# Fitting a nanobody to a Lachnospiraceae carrier domain

A surface that mixes oily and polar groups poses a chemical problem: a binder must cover the nonpolar side chains without leaving charges or backbone groups buried and unpaired. The target here, a carrier domain-containing protein from Lachnospiraceae, has such a surface, spread over helices and loops. All structures and outcomes here are computational predictions, and none is measured in an experiment.

Target sequence: MEQKEIKDMIKEIVCMISGKKMEIVDDMSLFKYINALDAVYVVMEIEKRTGKNLSGKFKNKSDVMTVNGLTKLLL

Starting nanobody, 120 residues: QVQLQESGGGLVQPGGSLRLSCAASGSISSLAIIGWYRQDPGKGRELVALIFDDGATLYAGSVKGRFTISRDNAKNTVYLEMSSLKPEDTAVYYCNAVRRLSRDRAEEFWGQGTQVTVSS

Modelled complex:
């Protein structure tokens, strides 16, 4: 997947999981938009769609929970 | 199934310190995220701090540098050390935890909340 497609997918998932339409800023913490439970579901849905395992990928990068941060993990 | 119980709230003067504790009825080592939220009257719950299962932490900008979240897996307890407290920190503070049950299921748990009041 290309970078733009990944960013668009992440934003779609965040809006779907939260049940809200939102303008998501690519470097903004997703926790400005969603709570911890939603964030876990966002990660799980990304894993489902991409087949990638993101478990343990946050260990040294707690700020990875942005659209840009997740996109880098998926490239 | 996991029960969370907060303690350590109270009345404190501006500039003061408090330590909140969140005791869990089960092991916290299996929880994906544990954290603290707070709620002002008339507002939704606001993120304060999170700690992840790998030990990484995240803070709201308004508390960064003043609050520290930590966990003690042996005691099944998460702490929020609050210093340089301001009147705007006045809120009910809630412990929240998220457990991943499977590839497709997660669940969350909330404590009952503890009141923190910062006033002259």
């Amino acid at each position: 997947m290309e970078q733009k497609e990944i960013k668009d997918m992440i934003k779609e998932i965040v809006c779907m999981i939260s049940g809200k339409k939102m303008e998501i800023v690519d470097d903004m913490s997703l926790f400005k938009y969603i709570n911890a439970l939603d964030a876990v579901y966002v990660v799980m849905e990304i894993e489902k769609r991409t087949g990638k395992n993101l478990s343990g990928k946050f260990k040294n990068k707690s700020d990875v929970m942005t659209v840009n941060g997740l996109t880098k993990l998926l490239l | 199934q996991v029960q969370l119980q907060e303690s350590g709230g109270g009345l404190v003067q501006p500039g003061g310190s408090l330590r909140l504790s969140c005791a869990a009825s089960g092991s916290i080592s299996s929880l994906a995220i544990i954290g603290w939220y707070r709620q002002d009257p008339g507002k939704g719950r606001e993120l304060v701090a999170l700690i992840f299962d790998d030990g990484a932490t995240l803070y709201a900008g308004s508390v960064k540098g003043r609050f520290t979240i930590s966990r003690d897996n042996a005691k099944n307890t998460v702490y929020l050390e609050m210093s340089s407290l301001k009147p705007e920190d006045t809120a009910v503070y809630y412990c929240n935890a998220v457990r991943r049950l499977s590839r497709d299921r997660a669940e969350e748990f909330w404590g009952q909340g503890t009141q923190v009041t910062v006033s002259s």

Numbering runs sequentially along each chain, not by an antibody scheme. Each variant is made from, and compared with, the best design so far, called the incumbent. Changes are always to the binder.

## Asn96 to Gly

Changing Asn96 to Gly in CDR3 weakens the modelled interaction. Asparagine only grazes the target's Ala36, and glycine makes no lasting contact. Farther off, the binder's Phe52 leaves target Phe31, and its Thr57 loses a backbone hydrogen bond to target Ser62. Asn96 may therefore support the binder's shape, and it stays.

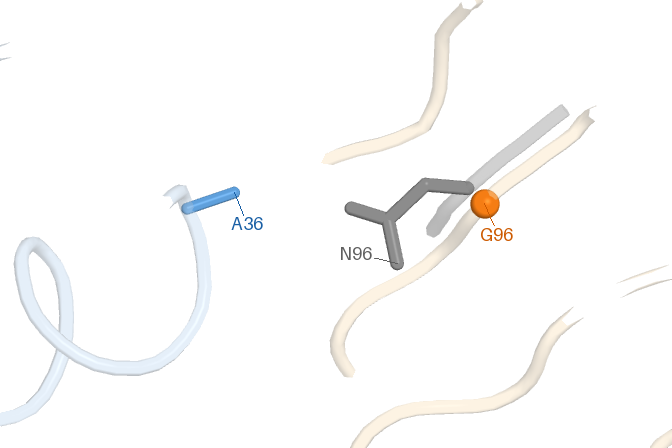
Asn96 to Gly beside target Ala36, with the old side chain in gray, the new in orange and target residues in blue. Dashes in these pictures mark polar contacts in a single prediction; the description keeps to bonds found in a majority of the models.

## Val98 to Trp and Glu108 to Ile

Together, Val98 to Trp and Glu108 to Ile rank far lower. In the incumbent's CDR3, Val98 nestles against the target's Ala36, Leu37 and Val40, while Glu108 rests on Leu37. The variant cannot be placed reliably, so its contacts are unknown. Tryptophan may be too large for valine's space, but the two effects cannot be separated. Both changes are dropped.

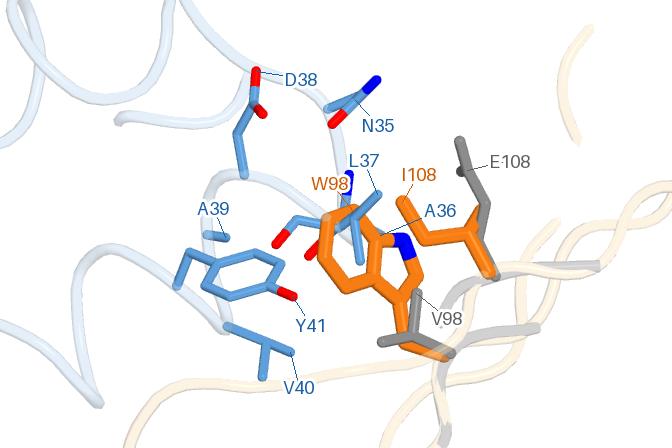
Val98 to Trp and Glu108 to Ile, laid onto the earlier pose near target Ala36, Leu37 and Val40.

## Glu108 to Trp

On its own, Glu108 to Trp is expected to reduce affinity sharply. Again the model finds no dependable binding arrangement. A rigid indole may fit poorly where glutamate's slender chain lies against target Leu37, though without a trustworthy structure this is conjecture. The incumbent stands.

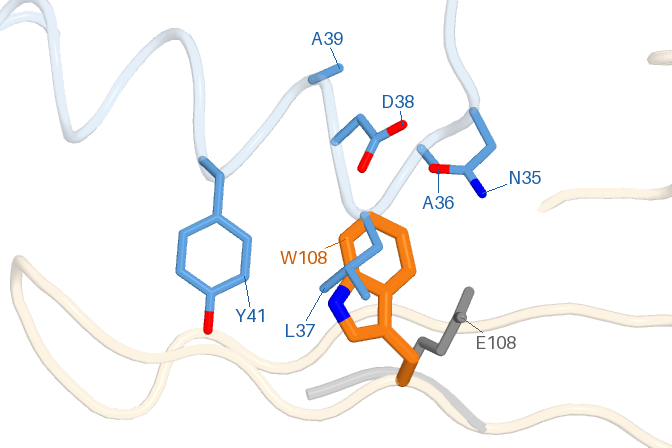
Glu108 to Trp, superimposed on the earlier pose near target Asn35, Leu37 and Tyr41.

## Leu58 to Phe

With Leu58 changed to Phe in CDR2, the modelled interaction gets stronger. Leucine touches the target's Phe31; phenylalanine keeps that contact and also reaches Ser29. A flat ring plausibly covers this aromatic patch more fully.

Neighboring binder residues adjust: Leu50 gains target Ala36, Phe52 gains the target's own Phe58, and Asp54 gains target Gly56, although Thr57 loses its bond to target Ser62. This variant becomes the incumbent.

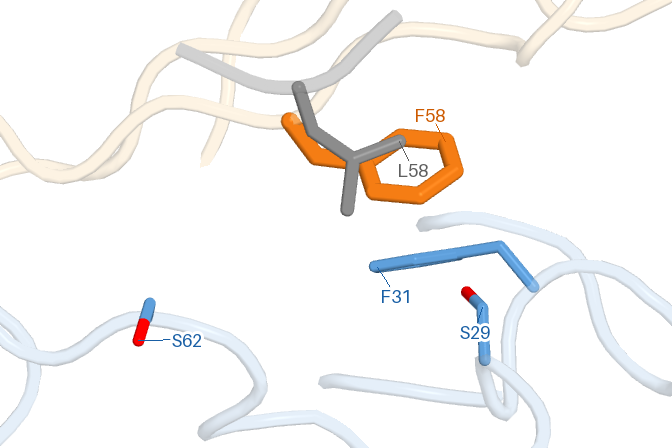
Leu58 to Phe with target Ser29, Phe31 and Ser62.

## Arg103 to Gly

Replacing Arg103 with Gly in CDR3 leaves the ranking about the same. Arginine merely brushes target Met44, and glycine has no steady partner, so this long, charged side chain seems to contribute little. The incumbent keeps Arg103.

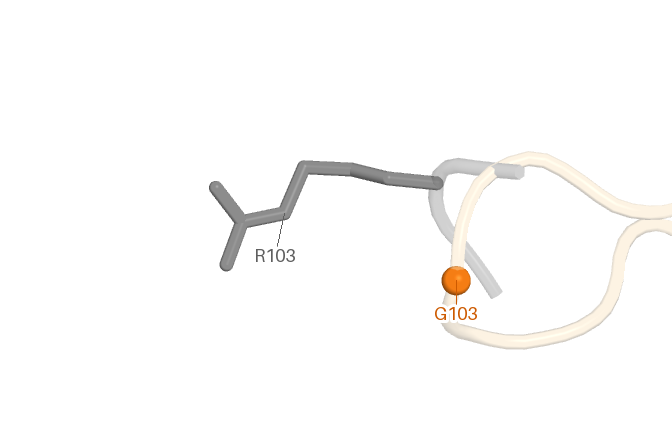
Arg103 to Gly, with the old binder laid onto the new pose and no target residue close enough to draw.

## Phe52 to Trp and Arg105 to Tyr

The pairing of Phe52 to Trp in CDR2 with Arg105 to Tyr in CDR3 is expected to enhance affinity. Phe52 lies against the target's Phe31 and Phe58. Tryptophan gives up Phe31 and instead spans target Ala39, Val43, Phe58 and Met65, a nonpolar cluster between helix and loop that should suit a broad ring.

Tyr105, like the arginine before it, only skims target Tyr41 and Met44. Elsewhere, the binder's Ala32 meets target Val40, and its Asp104 forms a salt bridge with target Lys48. The contacts point toward tryptophan, but neither change is tested alone. Both are carried forward.

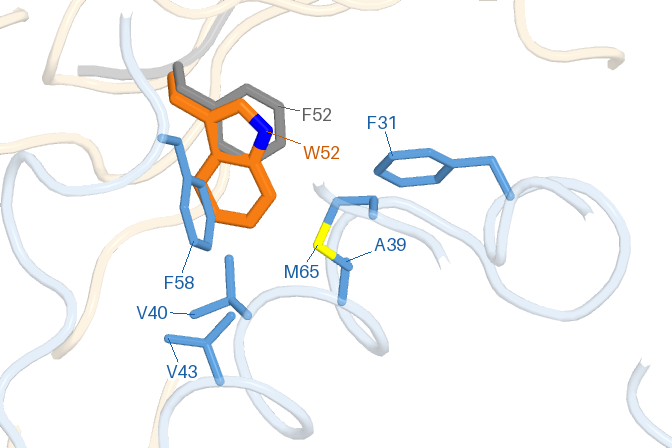
Phe52 to Trp among target Phe31, Ala39, Val43, Phe58 and Met65.

## Arg100 to Val and Ser102 to Leu

A variant with Arg100 to Val and Ser102 to Leu, both in CDR3, ranks lower. Arginine lays its chain on target Met44 and pairs its charge with target Glu47; valine keeps only the Met44 contact. Position 102 hardly reaches Met44 as either residue.

The binder's Trp52 also slips from target Ala39 and Val43 toward Phe31, and its Ala32 leaves target Val40. The lost salt bridge is a plausible but unproven cause. Neither change is kept.

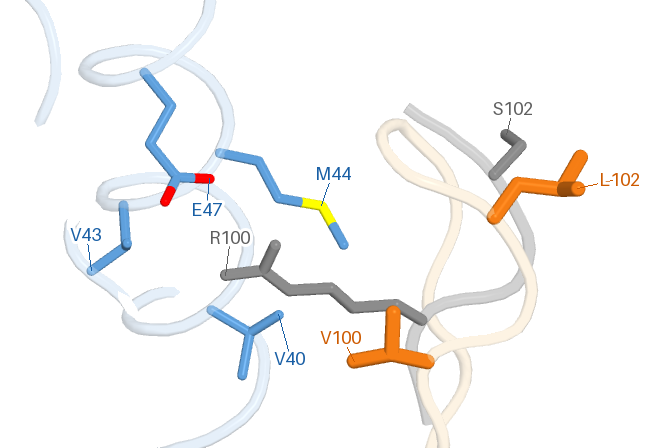
Arg100 to Val and Ser102 to Leu near target Val43, Met44 and Glu47.

## Leu50 to Tyr

Predicted affinity holds about steady when Leu50 in CDR2 becomes Tyr. Leucine touches the target's Phe31 and Ala36, tyrosine only Ala36. The binder's Trp52 gains target Val40, but Ala36 loses its contact with binder Ile33 and its backbone hydrogen bond from framework Tyr37. The ring seems to rearrange the interface without net benefit, and leucine stays.

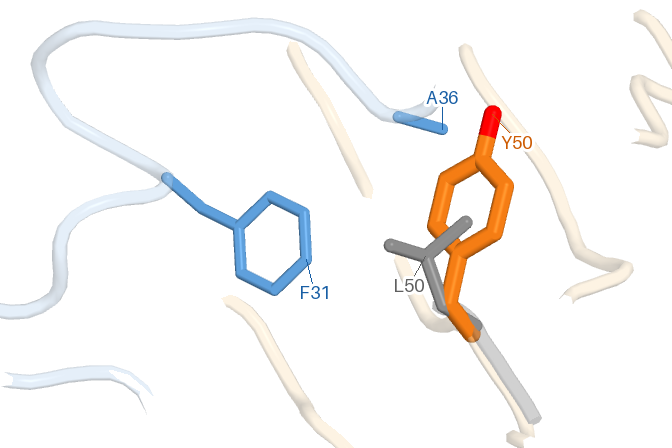
Leu50 to Tyr beside target Phe31 and Ala36.

## Tyr105 to Ile

Tyr105 to Ile makes no appreciable difference to the modelled interaction. Both side chains sit at the fringe of target Tyr41 and Met44, which suggests that this CDR3 position does not need an aromatic ring. Tyr105 remains.

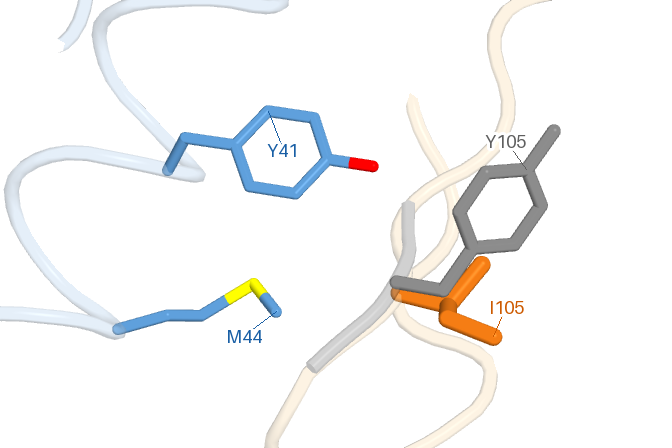
Tyr105 to Ile near target Tyr41 and Met44.

## Asp53 to Gly and Arg99 to Lys

Combining Asp53 to Gly in CDR2 with Arg99 to Lys in CDR3 gives much the same rank. Neither position holds a contact with the target before or after, consistent with this tolerance. The binder's Leu50 lets go of target Ala36 at no evident cost. The incumbent is unchanged.

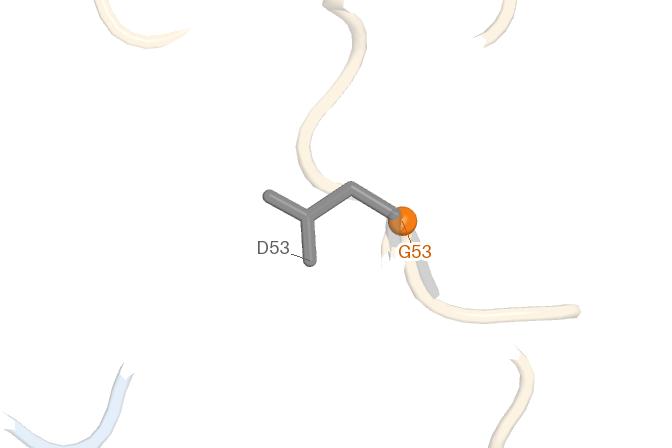
Asp53 to Gly, with no target residue near enough to be drawn.

## Glu108 to Trp in the current incumbent

Made in this newer background, Glu108 to Trp weakens the modelled interaction. This time the complex can be interpreted: tryptophan keeps glutamate's contact with target Leu37 and adds Asn35. That extra contact does not explain the decline. Perhaps the position prefers a flexible or charged side chain, which would fit the earlier results here. Glu108 is retained.

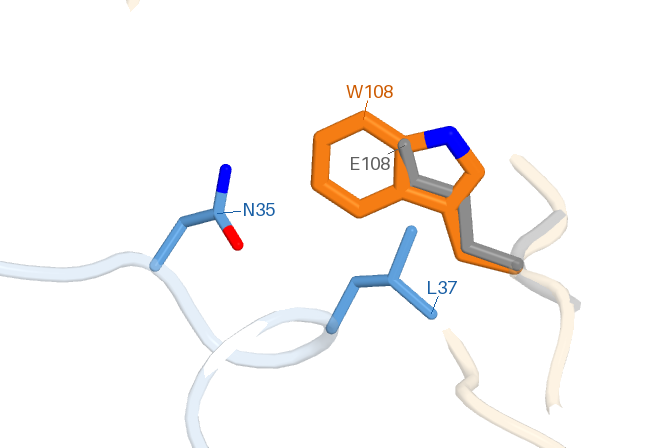
Glu108 to Trp against target Asn35 and Leu37.

## Asp54 to Gln and Ala56 to Gly

Asp54 to Gln and Ala56 to Gly, both in CDR2, together leave expected affinity about level. Aspartate lies along the target's Gly56, Phe58 and Lys59, hydrogen bonding to the backbone of the last two. Glutamine loses those bonds and touches target Ser55 and Gly56.

Meanwhile, binder position 56 trades packing against target Phe58 for a backbone-to-backbone hydrogen bond with it, and binder Thr57 makes similar bonds with target Lys61 and Asp63. Gains and losses may cancel. The pair is not adopted.

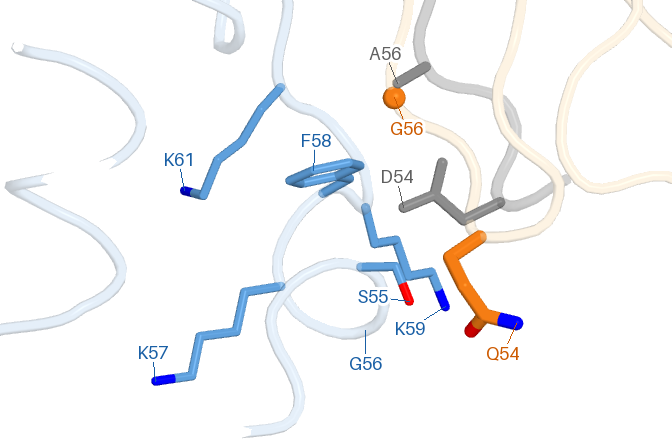
Asp54 to Gln and Ala56 to Gly along the target's Ser55, Gly56, Phe58, Lys59 and Lys61.

## Ala56 to Asp and Ala106 to Phe

Introducing Ala56 to Asp in CDR2 and Ala106 to Phe in CDR3 is expected to reduce affinity. In place of alanine's contact with target Phe58, aspartate bonds to the backbone of target Asn60 and Lys61 and forms a salt bridge with Lys61. Phe106 preserves alanine's packing and backbone bond with target Tyr41 and adds Val40.

However, the binder's Trp52 again moves from target Ala39 and Val43 toward Phe31, and its Ala32 loses target Val40. The new contacts may come at the expense of better ones, though either change could be responsible. Both are discarded.

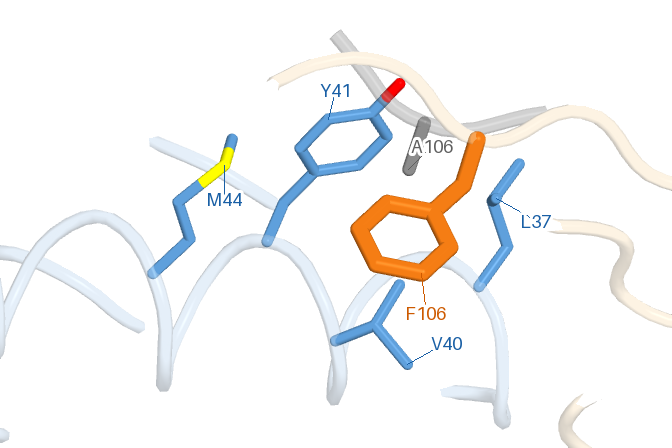
Ala106 to Phe near target Leu37, Val40, Tyr41 and Met44.

## Glu107 to Asp

Shortening Glu107 to Asp in CDR3 leaves the ranking essentially unmoved. Both residues carry the same charge and scarcely reach target Leu37, so little changes at the interface. Glu107 stays.

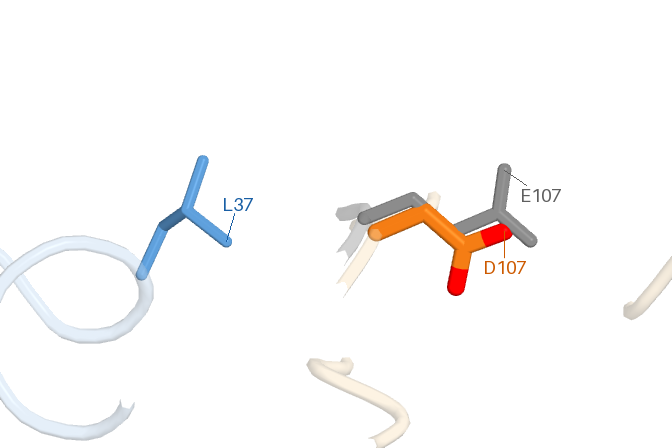
Glu107 to Asp near target Leu37.

## Ala56 to Gly

Ala56 to Gly alone makes the modelled interaction stronger. Alanine presses on target Phe58, whereas glycine only lightly touches that residue, Lys59 and Lys61. The gains appear next door: binder Thr57 forms backbone-to-backbone bonds with target Lys61 and Asp63, and binder Asp54 adds a bond to the backbone of target Gly56.

Removing the methyl group probably lets CDR2 settle along the target loop. Since the same glycine brings no net gain alongside Gln54, Asp54 also appears valuable. This variant is the new incumbent.

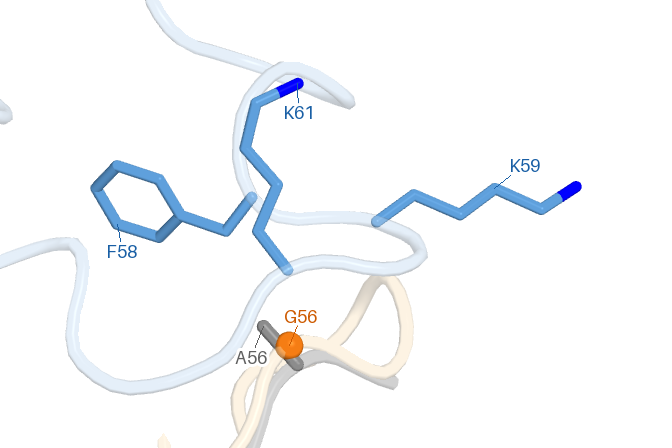
Ala56 to Gly beside target Phe58, Lys59 and Lys61.

## Val98 to Leu

When Val98 in CDR3 becomes Leu, the design ranks lower. Both residues touch the target's Ala36, Leu37 and Val40. The binder's Lys64 gains a salt bridge with target Asp63, but its Phe58 loses contact with that residue and its Ala32 leaves target Val40. A longer side chain may nudge the binder out of position, consistent with the earlier variant containing Trp98. Valine is kept.

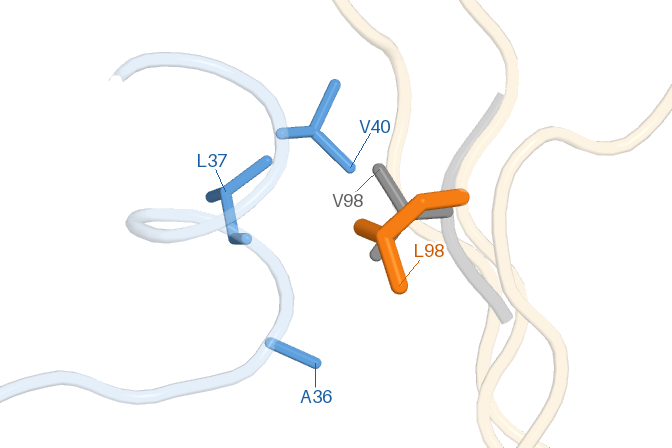
Val98 to Leu against target Ala36, Leu37 and Val40.

## The resulting design

The best design carries Phe52 to Trp, Ala56 to Gly, Leu58 to Phe and Arg105 to Tyr. It ranks far higher than the starting nanobody, and its interface is predicted with confidence.

Final sequence: QVQLQESGGGLVQPGGSLRLSCAASGSISSLAIIGWYRQDPGKGRELVALIWDDGGTFYAGSVKGRFTISRDNAKNTVYLEMSSLKPEDTAVYYCNAVRRLSRDYAEEFWGQGTQVTVSS

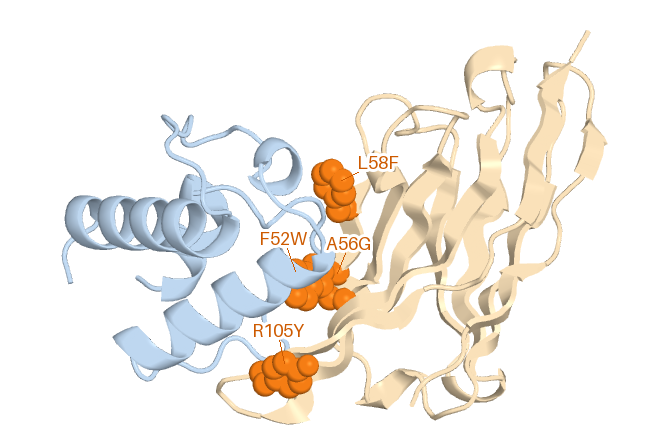
The whole final complex, with the target pale blue, the binder pale orange and side chains that differ from the start as orange spheres.

## What this target wants from a binder

The predictions favor nonpolar side chains matched in size to each patch. Compact Val98, with Ala32 and Ile33, covers the target's Ala36, Leu37 and Val40. Broad Trp52 spans target Ala39, Val43, Phe58 and Met65, while the binder's Phe58, Leu47 and Leu50 gather around target Phe31.

Along the target loop, they favor backbone hydrogen bonding through binder Asp54 and Thr57, with glycine at 56. The binder's Arg100 and Asp104 complement target Glu47 and Lys48, and its Tyr37 and Ala106 hydrogen bond with the target's Ala36 backbone and Tyr41, respectively.

Binder positions 53, 99, 103, 105 and 107 tolerate the replacements tried in the current designs. The predictions argue against enlarging Val98, putting tryptophan at 108 or stripping Asn96 to glycine. They also disfavor the combinations that remove Arg100's salt bridge or draw Trp52 away from target Ala39 and Val43, even when new contacts form elsewhere.